Q: The target is an acyl-CoA thioesterase from Kordiimonas: MQHTDFKIDFTVDKQWEDFNGHMNVTGYLFYFSRSAMAFFESIGFGADGIKNDRASWFALQQQLTYLNEVLPGEKIQLHVNPFDLDEKRMHFWVGMEKAATGELIATMESMSIYVNMDTRKSQKLPEDKYKMLQELVSNSKRGIPDHIGKALGFRKKS
The starting design is an 85-residue minibinder: MSDAAVEALFRAMRDRSKAFKAPADADPSDAAIELLQELNDLLEAAGVSVIGLRWTIRFYYPDDDDDDDDDDDDFGVTVDFEELD

Co-folded model of the target and the binder:
């Protein structure tokens, strides 16, 4: 199995400084959201894909785990890791690392759902996109931290 | 800070989250950021760091009759959280 290779770098902007001189909770979410956006664009769900398909991904649930601090001016690397999929939903996590050391400082676990933009209702992925995403998930080699996949998951009908 | 004081702070934060009202036409990401900022303001006022917390953001979308995951007919966002060890 091959690891997903999607990674993106940022330098922590001074606008995110909290009262202690560290990045605040909003800054972490900002970079997580930017990384997820870039990931979806890289796999064909960017602005052109949304316009052509009339569908987009909406977040249903996100879990953010804050493991360690980081300072404005430090470089961070985020990696986006899909690990489960059904016909409408993708379950993925994002790791945030200090670029200099590889230290994992935060994670975001996200459940997103595929939505028709005209009807505002969830819909199944087109078959070709679903198969591409299945392959991407099956090729992921990055280990999943113990806290990921515990609180979020695909909702079962009762 | 004592365990009791932290627990009271977290209870106040959960109450604020339950009271949060996003505009019906709000961008979901912007609404989540606004709520997180309000809760972070409470943490900062108490001198409590975000490090060592886990936050769960849930989004609720209106007018989705086919979505089994959302029975609420108004847009909403909630945040809950827990301490890490």
């Amino acid at each position: 199995m091959q690891h997903t290779d999607f990674k993106i770098d940022f330098t922590v902007d001074k606008q995110w400084e909290d009262f202690n001189g560290h990045m605040n909770v909003t800054g972490y979410l900002f970079y997580f959201s930017r990384s997820a956006m870039a990931f979806f664009e890289s796999i064909g769900f960017g602005a052109d894909g949304i316009k052509n398909d009339r569908a987009s991904w909406f977040a249903l649930q996100q879990q953010l785990t804050y493991l360690n601090e980081v300072l404005p001016g430090e470089k961070i690397q985020l990696h986006v890791n899909p690990f489960d999929l059904d016909e409408k939903r993708m379950h993925f996590w994002v790791g945030m690392e200090k670029a200099a050391t590889g230290e994992l400082i935060a994670t975001m676990e996200s459940m997103s759902i595929y939505v028709n933009m005209d009807t505002r209702k969830s819909q199944k992925l087109p078959e070709d996109k679903y198969k591409m995403l299945q392959e991407l998930v099956s090729n992921s080699k990055r280990g999943i931290p113990d806290h990921i996949g515990k609180a979020l998951g695909f909702r079962k009908k009762s | 800070m004592s365990d009791a004081a932290v627990e009271a702070l977290f209870r106040a934060m959960r109450d604020r989250s339950k009271a949060f009202k996003a505009p019906a036409d709000a961008d979901p990401s912007d609404a989540a950021i606004e709520l997180l900022q309000e809760l972070n303001d409470l943490l900062e006022a108490a001198g409590v760091s975000v490090i060592g917390l886990r936050w769960t953001i849930r989004f609720y979308y209106p007018d989705d009759d086919d979505d089994d995951d959302d029975d609420d007919d108004d847009f909403g966002v909630t945040v809950d959280f827990e301490e890490l060890d």
How does it sit?

A: All structures and binding verdicts here are computed, not measured. The binder's first strand, Gly52 to Phe59, pairs with the target's strand from Leu60 to Tyr66. Its second helix lies against target Phe19, Val25, Thr26 and Leu29. Each mutant is compared with the template, the best design so far.

Q: Binder Met13, in the first helix, has no steady target contact. Would M13D make a stronger or a weaker candidate?

A: Weaker, the prediction says. Asp13 makes no steady contact either, so the interface offers no explanation.

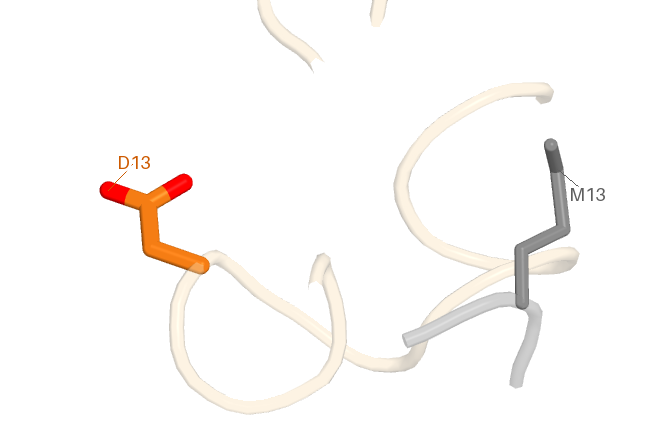
M13D, with the old side chain gray and the new one orange; target residues, blue in close-ups, are too distant to appear. In every panel, a dashed line is a polar contact in that particular model; the discussion ignores those that don't recur across predictions.

Q: Asn40, in the second helix, rests on target Val25. Would you expect N40D to loosen the hold?

A: No, the predicted hold is about the same. The similarly sized Asp40 still rests on Val25, and binder Ile51 adds contacts with target Tyr66 and Leu67. The template stays.

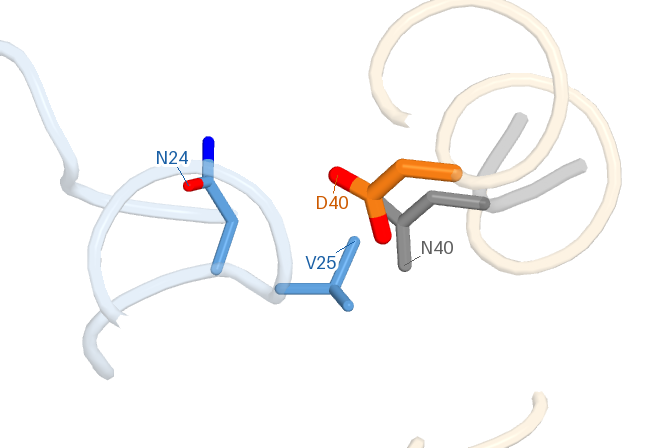
N40D beside target Asn24 and Val25.

Q: Loop residue Asp69 has no lasting contact with the target. Would you keep D69K or drop it?

A: Either way; predicted binding hardly shifts, so the template stands. Lys69 also stays clear, which probably explains why reversing the charge matters little.

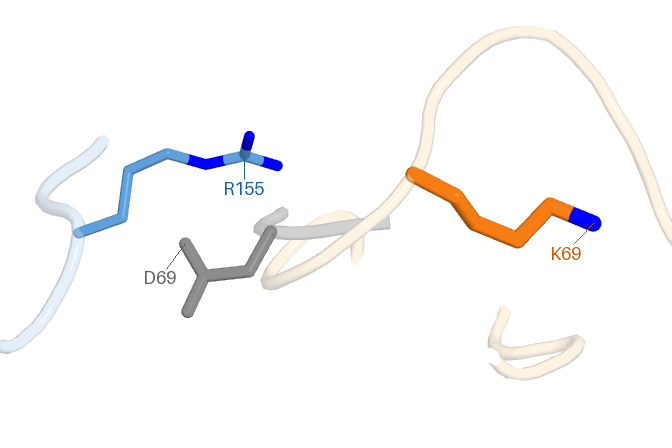
D69K with target Arg155.

Q: Asn40 touches target Val25, and Glu44, on the same helix, touches target Phe19. What happens with N40D and E44D together?

A: Predicted binding improves, and this becomes the template. Asp44 hydrogen-bonds to Phe19's backbone, and Asp40 to target Asn24, Val25 and Thr26. Binder Ile33 and Leu36 gain contacts with target Phe30 and Thr26, respectively. Since N40D alone is neutral, shortening residue 44 seems to let the helix settle, at least alongside Asp40.

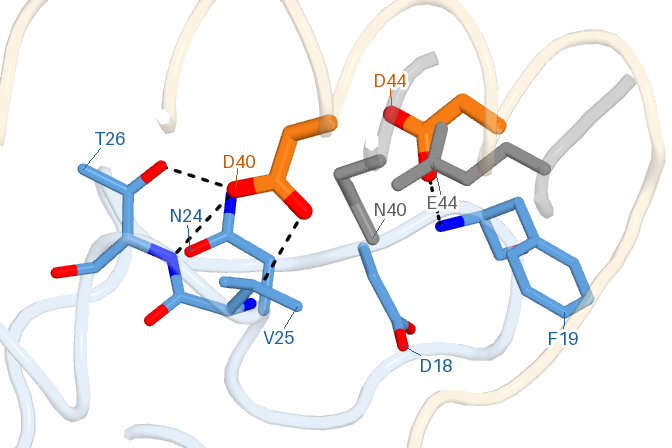
N40D and E44D with target Asp18, Phe19, Asn24, Val25 and Thr26.

Q: Asp40 now holds those hydrogen bonds, while loop residue Gly47 grazes target Phe19. In the model, does D40Y with G47P tighten or loosen the complex?

A: It loosens the modelled complex greatly. Tyr40 lies on target Val25 and Leu29 without the hydrogen bonds, Pro47 meets Phe19, and binder Ile33 loses target Leu29 and Phe30. The bulky ring or the rigid proline may displace the helix; their effects cannot be separated.

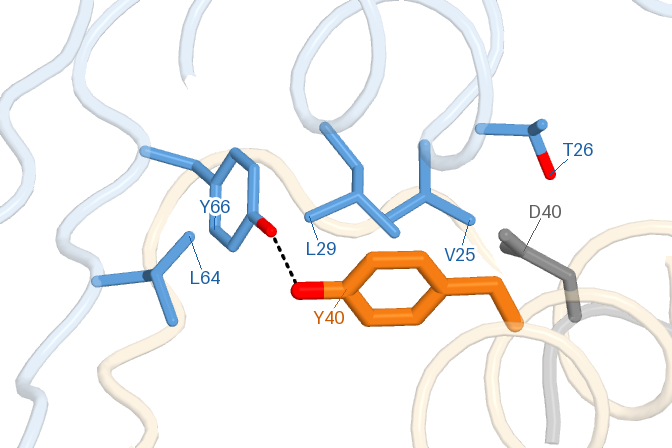
D40Y with target Val25, Thr26, Leu29, Leu64 and Tyr66.

Q: Leu84, near the binder's end, leans on target Thr65. Is L84M a stronger or a weaker candidate?

A: Neither; it is predicted to be equivalent, and the template stays. Met84 offers Thr65 a similar nonpolar contact.

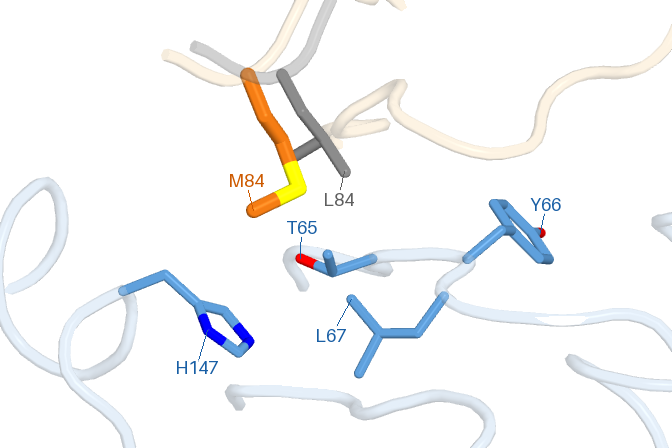
L84M with target Thr65, Tyr66, Leu67 and His147.

Q: Strand residue Thr56 hydrogen-bonds to target Gln63, and Leu84 touches target Thr65. Would T56D with L84I loosen the hold?

A: No, the computed hold barely changes, and neither substitution is adopted. Asp56 bonds to target Gln61 instead, and Ile84 keeps Thr65, apparently an even trade.

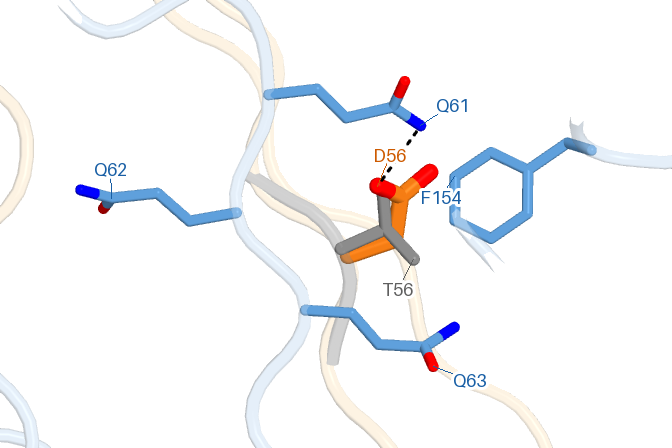
T56D with target Gln61, Gln62, Gln63 and Phe154.

Q: Asp30, early in the second helix, has no steady partner on the target. Keep D30E or drop it?

A: Drop it; predicted binding suffers. Glu30 finds no partner either, but binder Asp40 loses its hydrogen bonds to target Val25 and Thr26. The helix may shift, though why is unclear.

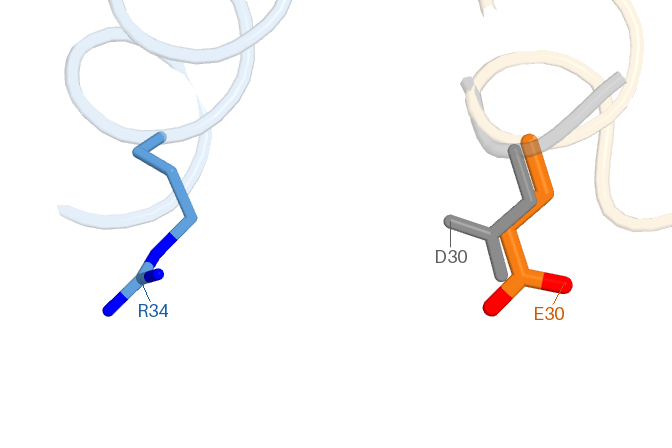
D30E with target Arg34.

Q: Tyr61, just past the strand, covers target Phe58, Ala59 and Leu60 and hydrogen-bonds to Ala59's backbone. What happens with Y61K?

A: Predicted binding weakens. Lys61 keeps none of those contacts, probably because a flexible, charged chain cannot replace a ring on this nonpolar patch.

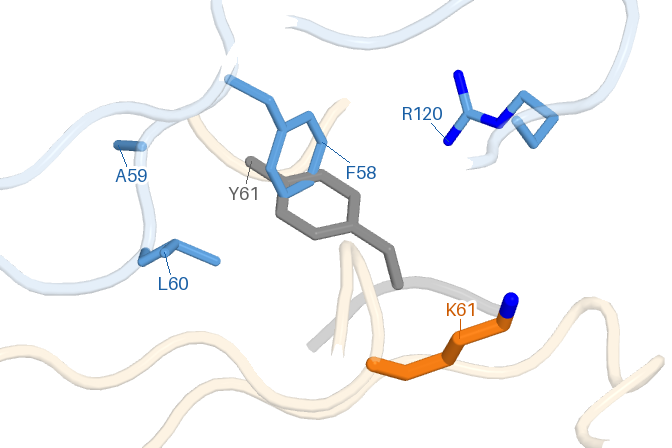
Y61K with target Phe58, Ala59, Leu60 and Arg120.

Q: Asp44 touches target Phe19 and bonds to its backbone, while loop residue Asp64 brushes target Lys121. Does D44E with D64E tighten or loosen the modelled complex?

A: It loosens it. Glu44 still touches Phe19 but loses the hydrogen bond, and Glu64 only brushes Lys121. Binder Leu36 loses target Thr26, and Asp40 its bond to target Val25. This fits a preference for the shorter acid at 44, although D64E may contribute.

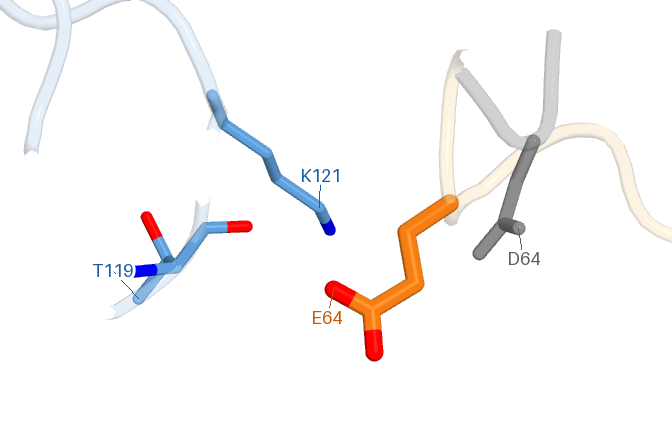
D64E with target Thr119 and Lys121.

Q: Leu36, in the second helix, sits against target Val25, Thr26 and Leu29, with a backbone hydrogen bond to Thr26. Is L36F stronger or weaker?

A: Stronger, by prediction, and it becomes the template. Phe36 keeps the same partners, and binder Ile57 gains packing against target Gln62. The larger ring probably fills this mostly nonpolar site better.

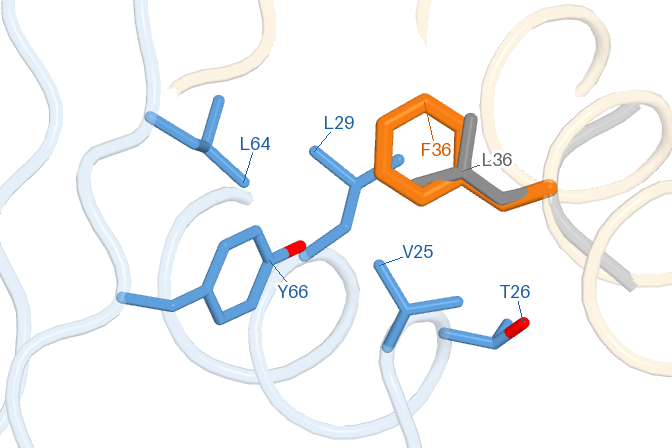
L36F with target Val25, Thr26, Leu29, Leu64 and Tyr66.

Q: Asp40 hydrogen-bonds to target Asn24, Val25 and Thr26. Would you expect D40H to loosen the hold?

A: No, the predicted hold tightens, making this the template. His40 gives up those bonds and lies against target Asp18 and Asn24. Binder Phe36 reaches target Leu64, and Arg54 gains a bond to target Thr65. Removing a negative charge near Asp18 may help, as may a compact polar ring.

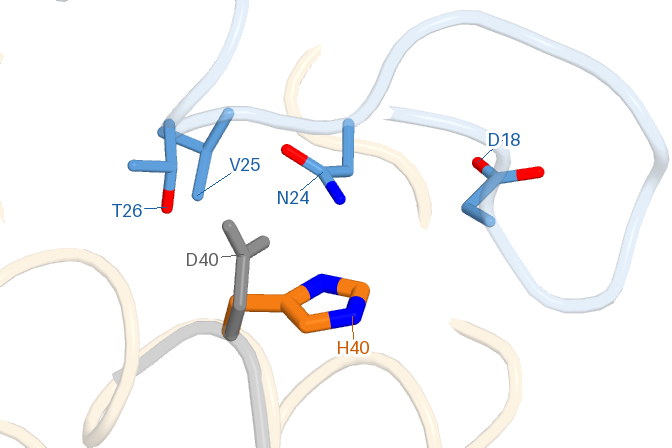
D40H with target Asp18, Asn24, Val25 and Thr26.

Q: Ile51, just before the strand, spans target Leu67, Asn68 and Glu69. Keep I51A or drop it?

A: Drop it; predicted binding suffers badly. Ala51 reaches only Asn68, and binder Asp44 ends up near the like-charged target Asp18. A new bond from binder Ser49 to Glu69 does not compensate. Isoleucine's bulk probably anchors this end of the strand.

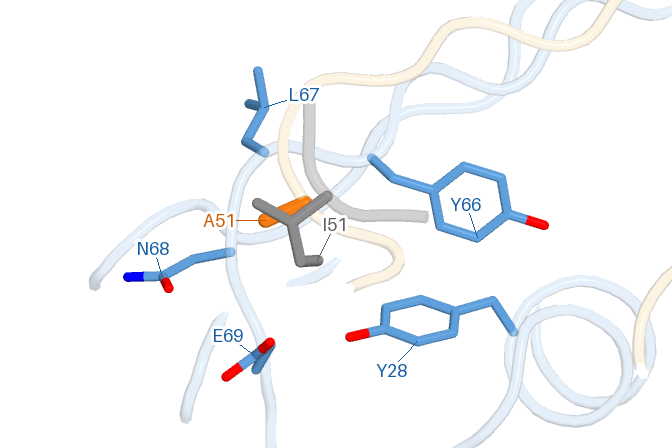
I51A with target Tyr28, Tyr66, Leu67, Asn68 and Glu69.

Q: Asp64 has no steady target contact in this template. What happens with D64I?

A: Very little to predicted binding, so the template stays. Ile64 touches target Val115 and forms backbone hydrogen bonds with target Ser122. Ordering a flexible loop may cost as much as these contacts return.

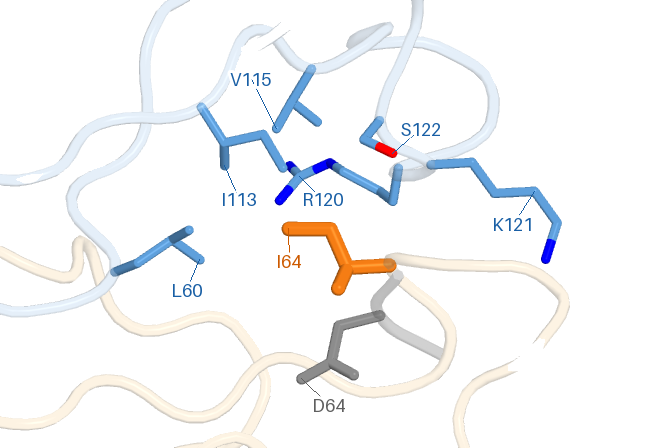
D64I with target Leu60, Ile113, Val115, Arg120, Lys121 and Ser122.

Q: Ile33, in the second helix, nestles against target Leu29 and Phe30. Does I33R tighten or loosen the modelled complex?

A: It loosens it greatly. Arg33 makes no steady contact, binder Phe36 loses target Thr26, and binder Ser29 loses its bond to target Ser33. A charged group likely cannot settle on this hydrophobic surface.

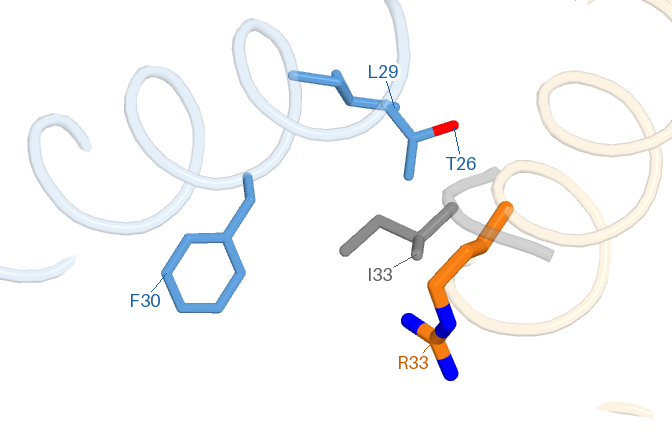
I33R with target Thr26, Leu29 and Phe30.

Q: Gln37, on that helix, touches target Thr26 and has a backbone hydrogen bond with it. Is Q37E stronger or weaker?

A: Neither; it seems equivalent in the model, leaving the template unchanged. Glu37 keeps the contact without the bond, suggesting that bond contributes little.

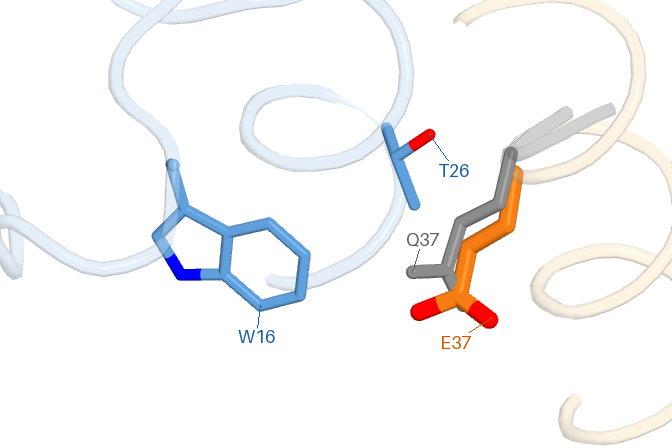
Q37E with target Trp16 and Thr26.

Q: Back at Ile33, against target Leu29 and Phe30, would I33L loosen the hold?

A: No, the predicted hold is much the same, and isoleucine stays. Leu33 keeps both partners, though binder Leu43 slips off target Val25. Unlike arginine, leucine preserves the nonpolar character this site appears to need.

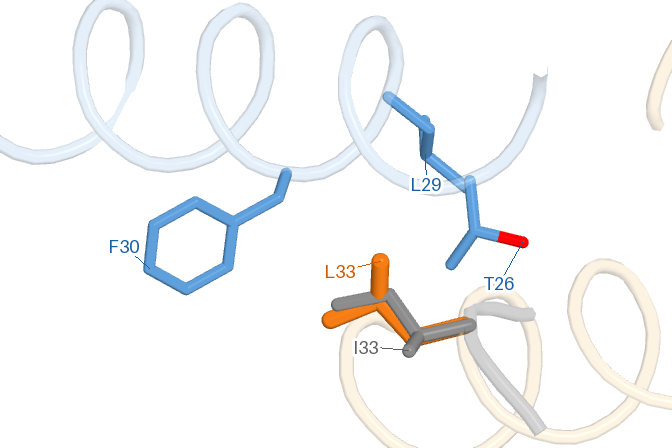
I33L with target Thr26, Leu29 and Phe30.

Q: Leu43, in the second helix, touches target Val25. Keep L43F or drop it?

A: Drop it; predicted binding falls sharply. Phe43 has no steady target contact, and the bond from binder Ser29 to target Ser33 disappears. The ring may be too large here, disturbing the helix.

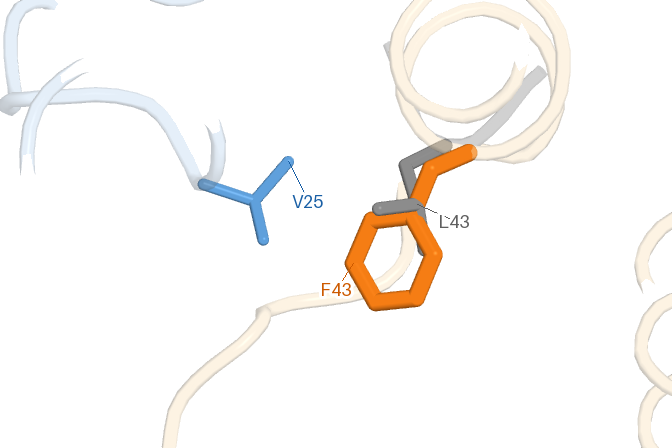
L43F with target Val25.

Q: Which design is best overall?

A: The one carrying L36F, N40H and E44D, predicted to bind far better than the start: MSDAAVEALFRAMRDRSKAFKAPADADPSDAAIELFQELHDLLDAAGVSVIGLRWTIRFYYPDDDDDDDDDDDDFGVTVDFEELD

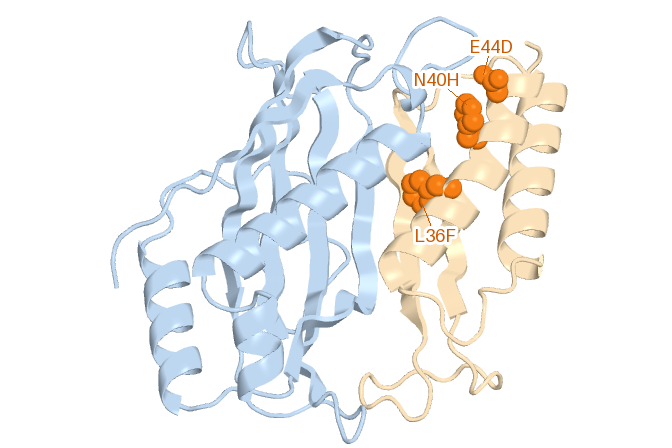
The final complex, with the target pale blue, the binder pale orange and side chains that differ from the start as orange spheres.

Q: What does this target want from a binder?

A: The predictions favor a strand paired with target Leu60 to Tyr66, flanked by a bulky nonpolar Ile51 and an aromatic Tyr61 on the binder. On the binder's helix, they favor isoleucine or leucine at 33, phenylalanine at 36 and leucine at 43, covering target Val25, Leu29 and Phe30. They also favor histidine at 40, beside target Asp18 and Asn24, and a short aspartate at 44 for target Phe19's backbone.

Binder positions 37, 56, 64, 69 and 84 appear more forgiving. The predictions argue against a positive charge at 33 or 61, shrinking 51, enlarging 43, and combining Tyr40 with Pro47. They also disfavor M13D and D30E, so even positions without target contacts need care.